# A nanobody against a sigma-70 region 2 protein

The target is an RNA polymerase sigma-70 region 2 domain-containing protein: MSRFQKNTTRKEAFKEIIDNYSRKLYCFLRKLGIDHEDIDELIQDVFLKLWRTEIFKSAIDLALYHLTAMHAMVFLEKAMVQVNGLTSKELMIIILKDQEEFNLTQIAQIMTSSVDEIRRIFEWACLRSINRIYKISKYGTHA

The starting nanobody, numbered sequentially like the target, is: QVQLVESGGGLVQPGRSLRLSCAASGYSFAALILAWYRQAPGKQRELVASIVFFGSPEYADSVKGRFTISRDNGKNTVYLQMNSLKPEDTAVYYCNVEGNEYWGQGTQVTVSS

Backbone model:
């Protein structure tokens, strides 16, 4: 039928993507320490970019997390927030691995890096975090 | 600021081949998704082919088996090898990076006898 009917069906399918991923991406960005006002704008930009790509269906998860991670890295680097001695990239990789439960191959795709590079960063960040987590859990060093 | 430069278009006879290239710059990371689009006169821009960073290429049905997309990850460069060209492939061809709202000038491909 007409382009209008195609566009309506595409909008309905895209709304389902928004409904399925908005909360997940919001929570991911909160774990990175990004303020809730910035998150709303960031998520809108991500979905607009996804809509414009018209990507073939098989890559939606990785595309959403890649676009979100790229936008979040800008915020993290601009804010210069100190996060337990971790760089923004180290924090991103730890959150993707431990909180979002991606494997290192998927993280390499999300971060557009080699698997070997992601593995090295993750392993070093874990060693540093183990020392910090041990100190935090023993003494409750929130002060 | 992403910058996109398409090249390699031209006027060719049906059945011939062309190879398009596109360089993208202004990113600090290699792009995950690179894609080619085309716009024929009086029609909307349509997706032709896409390729992810480590991934398998995907194609519109109208070009499967004739076109091949490839990428150079170190340079954020994407290529489109177009074989067995038909008059229906006549269009301005554009590349894009991850749905970036900026488009280049495109490169004209004209297939005519």
């Amino acid at each position: 039928m007409s382009r209008f009917q195609k566009n309506t069906t595409r909008k309905e399918a895209f709304k389902e993507i928004i409904d399925n991923y908005s909360r997940k991406l919001y929570c991911f960005l909160r774990k990175l320490g990004i303020d809730h006002e910035d998150i709303d704008e960031l998520i809108q930009d991500v979905f607009l970019k996804l809509w414009r790509t018209e990507i073939f269906k098989s890559a939606i998860d990785l595309a959403l997390y890649h676009l979100t991670a790229m936008h979040a890295m800008v915020f993290l680097e601009k804010a210069m927030v100190q996060v337990n001695g971790l760089t923004s990239k180290e924090l991103m990789i730890i959150i993707l691995k431990d909180q979002e439960e991606f494997n290192l191959t998927q993280i390499a795709q999300i971060m557009t890096s080699s698997v070997d590079e992601i593995r090295r960063i993750f392993e070093w960040a874990c060693l540093r975090s183990i020392n910090r987590i041990y100190k935090i859990s023993k003494y409750g060093t929130h002060a | 600021q992403v910058q996109l430069v398409e090249s390699g278009g031209g006027l060719v006879q049906p059945g011939r081949s062309l190879r398009l290239s596109c360089a993208a710059s202004g990113y600090s990371f290699a792009a995950l998704i690179l894609a080619w689009y085309r716009q024929a006169p009086g029609k909307q821009r349509e997706l032709v082919a896409s390729i992810v960073f480590f991934g398998s290429p995907e194609y519109a049905d109208s070009v499967k088996g004739r076109f091949t997309i490839s990428r150079d990850n170190g340079k954020n460069t994407v290529y489109l090898q177009m074989n067995s060209l038909k008059p229906e492939d006549t269009a301005v061809y554009y590349c894009n990076v991850e749905g970036n709202e900026y488009w280049g000038q495109g490169t004209q491909v004209t297939v005519s006898s």

All structures and binding changes here are computational predictions, not measurements.

## Across the CDR loops

Binding with G99A is predicted to worsen relative to the starting design, our first reference. Binder G99, in CDR3, only grazes target K49, R52 and T53. With alanine there, the model cannot place the nanobody reliably, and these faint contacts do not explain why.

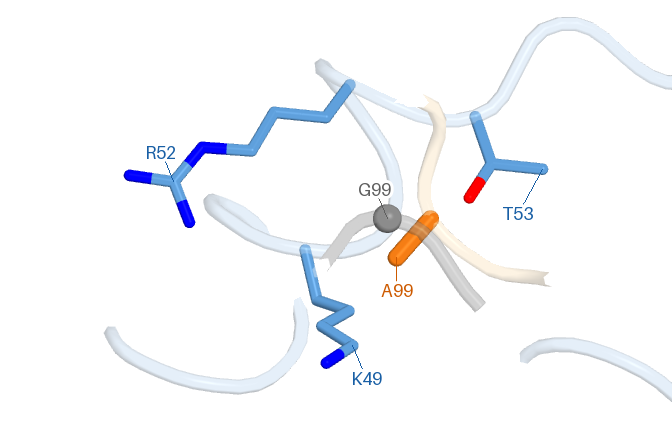
G99A near target K49, R52 and T53, with the old side chain gray, the new one orange and target residues blue. Throughout, dashed lines are the polar contacts of just the one model drawn; the text follows the consensus of the predictions, so the two can differ.

Our model suggests that Y27N/F53Y hinders recognition of the target. Binder Y27, in CDR1, has no consistent contact, while F53, in CDR2, rests against target T112. The mutant's placement is uncertain, so we cannot separate the lost ring at 27 from the added hydroxyl at 53.

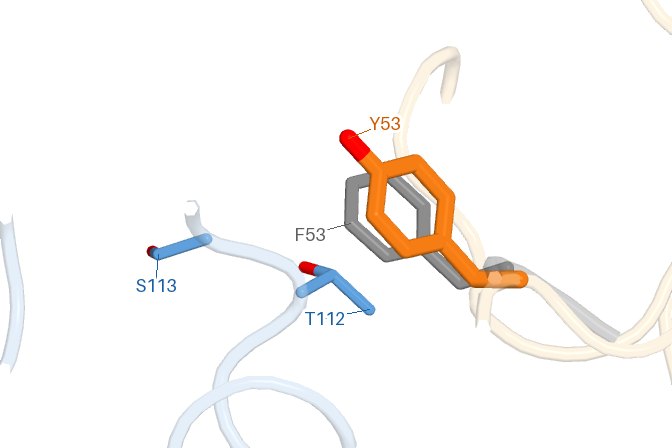
F53Y overlaid on the reference pose, near target T112 and S113.

The predicted effect of A30D/F53L/E101N on binding is unfavorable. In the reference, binder A30 forms a backbone hydrogen bond with target T112, F53 leans on that same threonine, and E101 in CDR3 lies against target R52. No dependable complex emerges. Removing a negative charge beside arginine could be costly, but this mutant does not isolate that change.

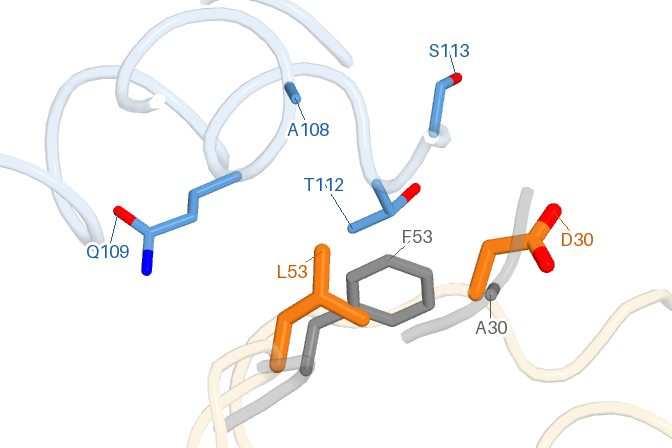
F53L and A30D overlaid on the reference pose, near target A108, Q109, T112 and S113.

Binding with I33N/E58D is expected to weaken, and the binding geometry becomes uncertain. Binder I33, in CDR1, normally meets target I55, a hydrophobic partner that probably suits asparagine poorly. Binder E58, in CDR2, lies against target F56 and hydrogen bonds to target S58. Aspartate keeps the charge but may lack the reach.

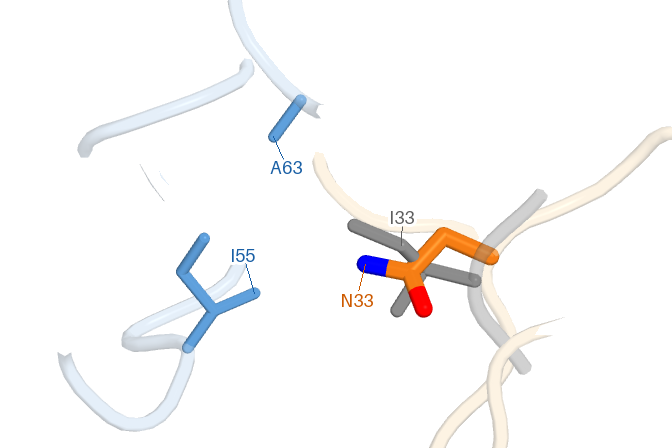
I33N overlaid on the reference pose, near target I55 and A63.

Our model suggests that the CDR1 mutant Y27L/L32A/I33F impairs recognition. Binder L32 covers target A63, H66 and T112, a surface that alanine is probably too small to span. Phenylalanine also adds bulk beside target I55. Without a trustworthy structure, neither explanation can be singled out.

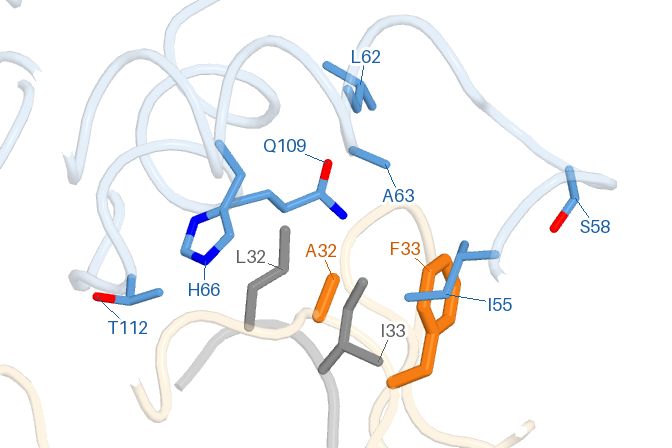
L32A and I33F among target I55, L62, A63, H66, Q109 and T112.

## Around target residues 53–58 and T112

For G99L, the predicted effect on binding is about neutral. Unlike the loosely touching glycine, binder L99 settles against target T53 and I55 and makes a backbone hydrogen bond with T53. Elsewhere, contacts are traded: binder L32 exchanges target T112 for Q109, and binder F29 leaves target M70. Gains and losses may cancel, and the reference stays. Since leucine fits, size alone cannot explain the G99A result.

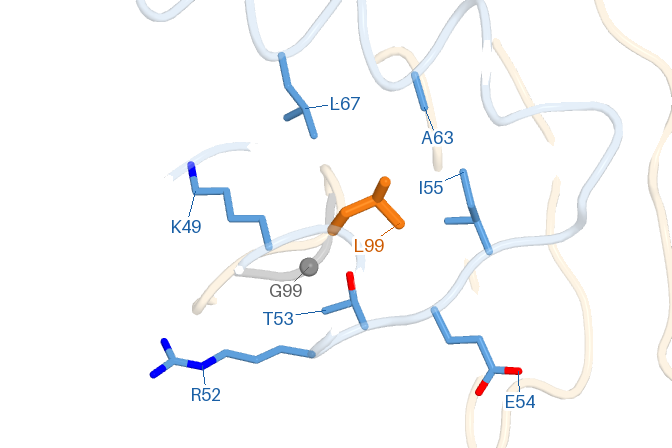
G99L among target K49, R52, T53, I55, A63 and L67.

Binding with A30I is predicted to decline. The backbone hydrogen bond between binder A30 and target T112 gives way to a complex the model cannot resolve. A bulky hydrophobic side chain may sit poorly at this close approach.

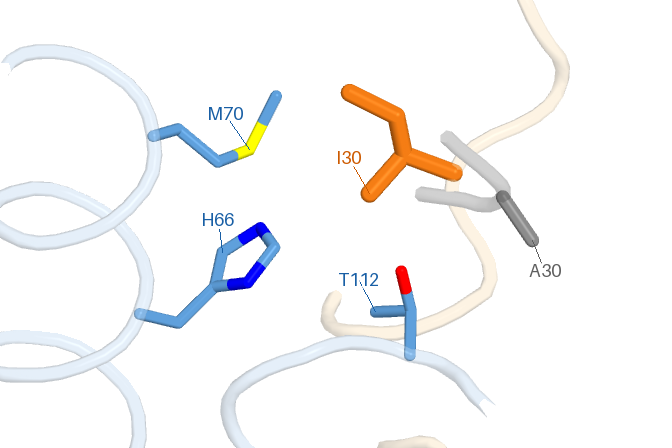
A30I overlaid on the reference pose, near target H66, M70 and T112.

Our model suggests that E58I/E101Q hampers recognition, with no clear docking arrangement. Both substitutions remove a negative charge from the binder. Isoleucine cannot reproduce the side-chain hydrogen bonding available to glutamate beside target S58, and glutamine offers less electrostatic attraction to target R52. Either could matter.

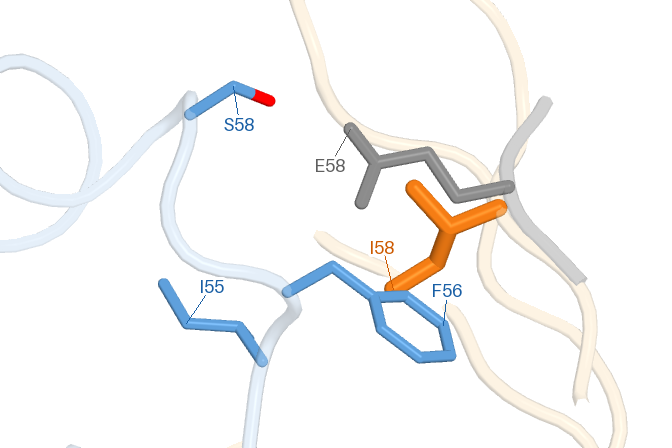
E58I overlaid on the reference pose, near target I55, F56 and S58.

The computed effect of F29W/I33T/V52D on binding is unfavorable. Binder F29, in CDR1, contacts target M70, I33 contacts target I55, and V52, in CDR2, skims target A59. These are all nonpolar pairings, now given a larger ring, a hydroxyl and a charge. The mutant has no reliable placement, so the cause remains open.

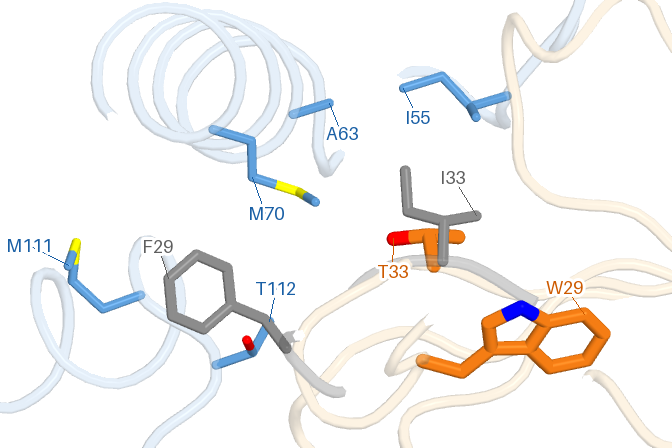
F29W and I33T overlaid on the reference pose, near target I55, A63, M70 and T112.

Binding with I33V/F53D/G99L is expected to worsen, again without a well-defined complex. G99L is tolerated alone, so suspicion falls on the shorter side chain facing target I55, the charge replacing a ring at target T112, or the combination. The starting design remains the reference.

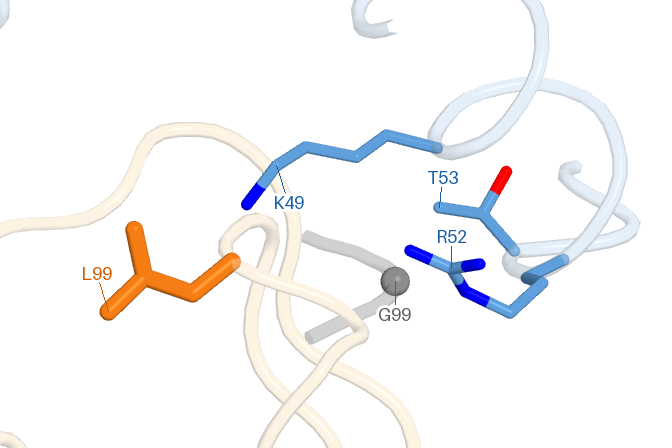
G99L overlaid on the reference pose, near target K49, R52 and T53.

## CDR2

Our model suggests that F54Q enhances recognition of the target. Binder F54 lies against target A108 and Q109, whereas Q54 has no steady partner. The nanobody shifts: its L32 reaches target Q109, I33 reaches target L67 and S50 reaches target I55, while A30 and F53 lose their hold on target T112. The ring may have been holding the binder in a less favorable position, so a residue in contact is not necessarily helping. F54Q becomes the reference.

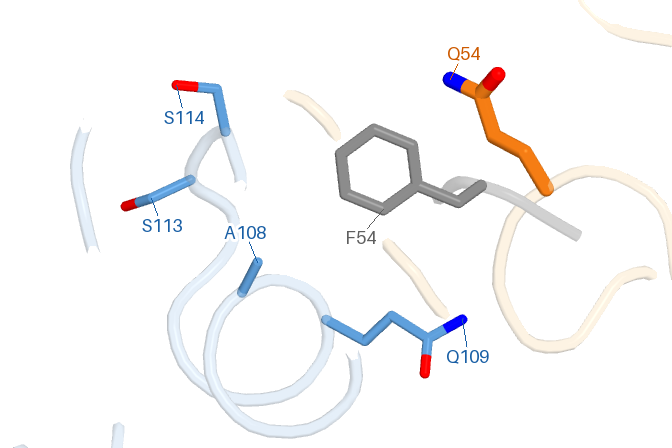
F54Q near target A108, Q109, S113 and S114.

The predicted effect of A30P/V52L on binding is strongly favorable. Binder position 30, as alanine or proline, only brushes target T112. Binder V52 now rests on target I55 and A59, but L52 meets target Q109 as the nanobody moves again. Binder F53 trades target L62 and Q109 for T112 and S113, and binder L32 picks up target L62. Proline may stiffen CDR1 and leucine may reseat CDR2, though neither is tested alone. Both join Q54 in the new reference.

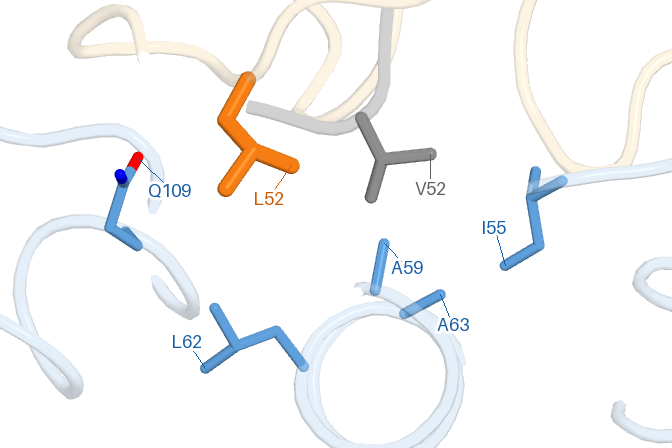
V52L among target I55, A59, L62, A63 and Q109.

Binding with E58S is predicted to worsen sharply. Binder E58 lies along target F56 and hydrogen bonds to target S58, which the short serine scarcely reaches. New nonpolar contacts from binder L32, I33 and A35 do not compensate. Glutamate's length, charge or both appear important.

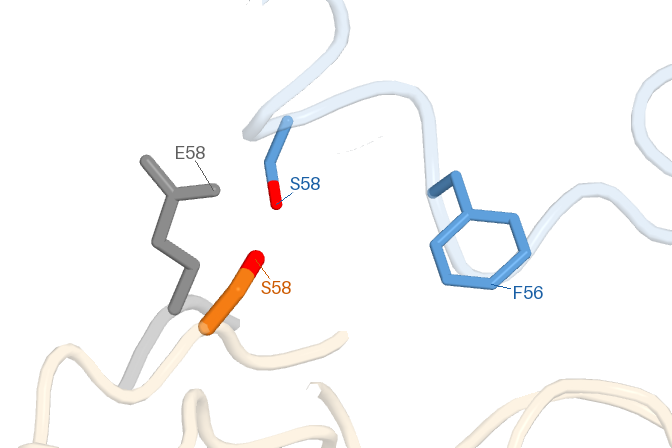
E58S beside target F56 and S58.

Our model suggests that E58T also greatly hinders recognition. Threonine likewise gives up target F56 and the hydrogen bond to target S58, and binder E101 loses target R52. Together, these single substitutions suggest that a short hydroxyl side chain cannot stand in for glutamate, so binder E58 stays.

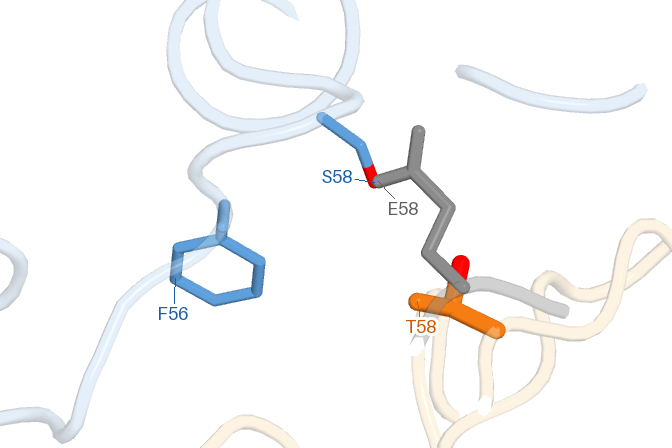
E58T beside target F56 and S58.

## CDR1 and CDR3

For I33F, the computed effect on binding is unfavorable. Binder I33 contacts target I55, and the ring extends this to target T53, A63 and L67. However, binder Q54 loses a contact with target Q109 that it makes in the current reference. The extra bulk may disturb the fit elsewhere: broader contact need not mean better predicted binding.

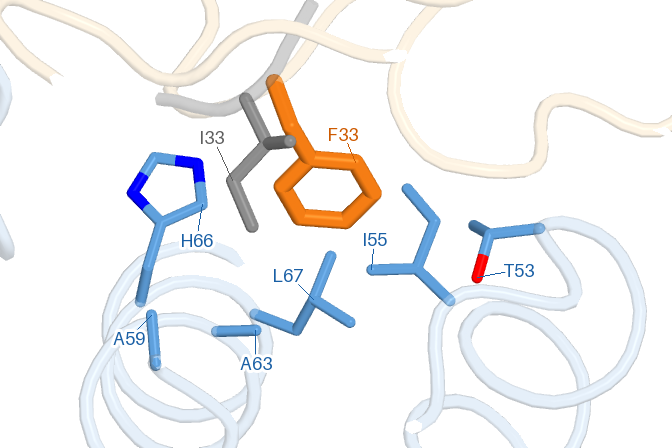
I33F among target T53, I55, A59, A63, H66 and L67.

Binding with P30I/G99E is expected to fall steeply. In the reference, binder P30 lightly touches target T112, and binder G99 forms a backbone hydrogen bond with target T53. The mutant cannot be docked with confidence. The result echoes A30I, but the new charge at binder position 99 could also contribute.

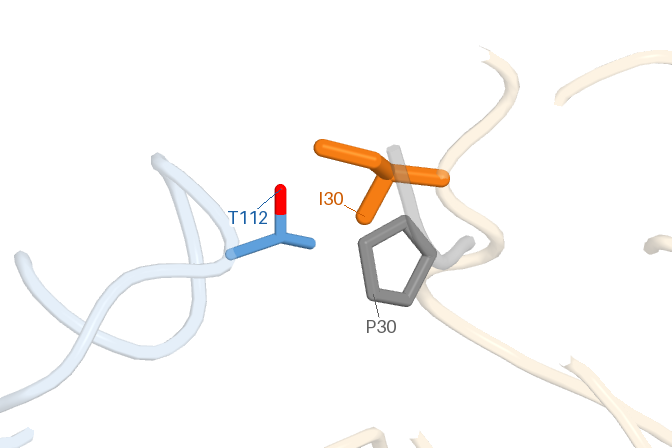
P30I overlaid on the reference pose, near target T112.

Our model suggests that P30T/L32Y/E98D enhances recognition. Binder T30 sits against target T112 and forms a backbone hydrogen bond with it, where proline made only glancing contact. Binder Y32 keeps leucine's partners, target L62, H66 and Q109, and adds A63 and T112. In CDR3, D98 preserves glutamate's hydrogen bond to target H66 and its contact with L67. Fuller coverage by CDR1 is a plausible cause, although no substitution is isolated. All three enter the reference.

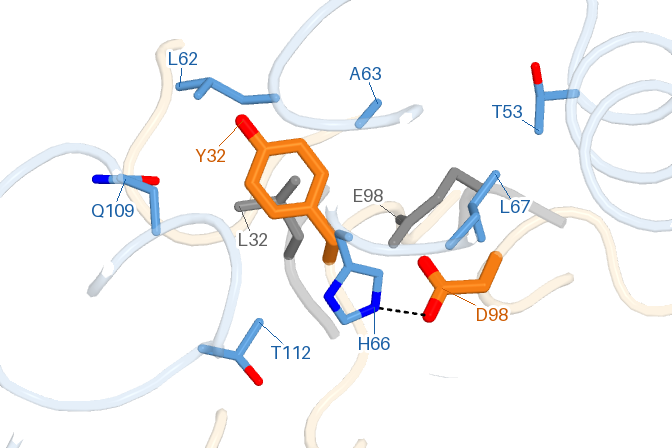
L32Y and E98D among target L62, A63, H66, L67, Q109 and T112.

The predicted effect of T30P/A31P on binding is about neutral. Binder P30 retains both the backbone hydrogen bond and the close contact with target T112, so the threonine hydroxyl seems dispensable. Binder position 31 remains at the fringe of target H66 and T112. The reference is unchanged.

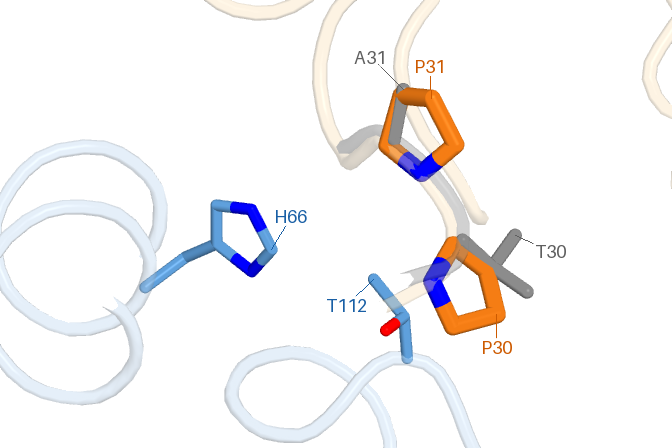
T30P and A31P near target H66 and T112.

## The whole interface

The best design carries A30T/L32Y/V52L/F54Q/E98D. It has a confidently modelled interface and is predicted to bind far better than the start: QVQLVESGGGLVQPGRSLRLSCAASGYSFTAYILAWYRQAPGKQRELVASILFQGSPEYADSVKGRFTISRDNGKNTVYLQMNSLKPEDTAVYYCNVDGNEYWGQGTQVTVSS

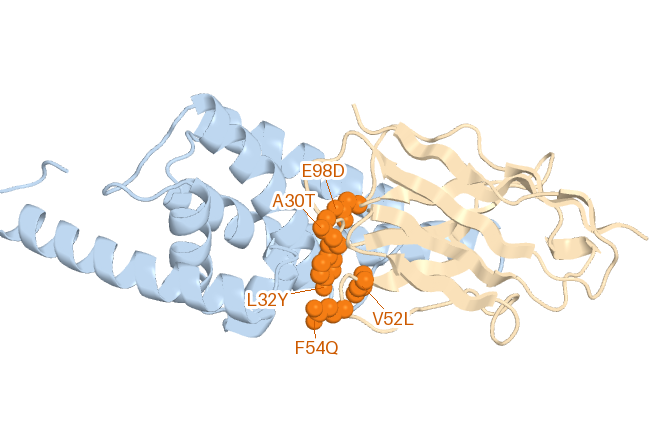
The final complex, with the target pale blue, the binder pale orange and side chains that differ from the start as orange spheres.

Along the target's helical face, the predictions favor aromatic coverage. Binder F29 meets target M70 and V74, while binder Y32 spans target L62, A63, H66, Q109 and T112. Binder D98 adds a hydrogen bond to target H66. Beside target T112, they favor a compact threonine or proline at binder position 30, with phenylalanine retained at 53. Glutamine is preferred to phenylalanine at binder position 54, near target Q109. Binder L52 arrives with a large predicted gain but has no steady contact in the final model.

Around the target's 54–57 loop, the predictions favor a long acidic side chain at binder position 58, which in the final model forms a salt bridge with target K57. Framework Y37 of the binder hydrogen bonds to the backbone of target T53, and binder G99 and E101 engage target R52.

The clearest things to avoid are serine or threonine at binder position 58, followed by isoleucine at 30, phenylalanine at 33 or 54, and alanine at 99.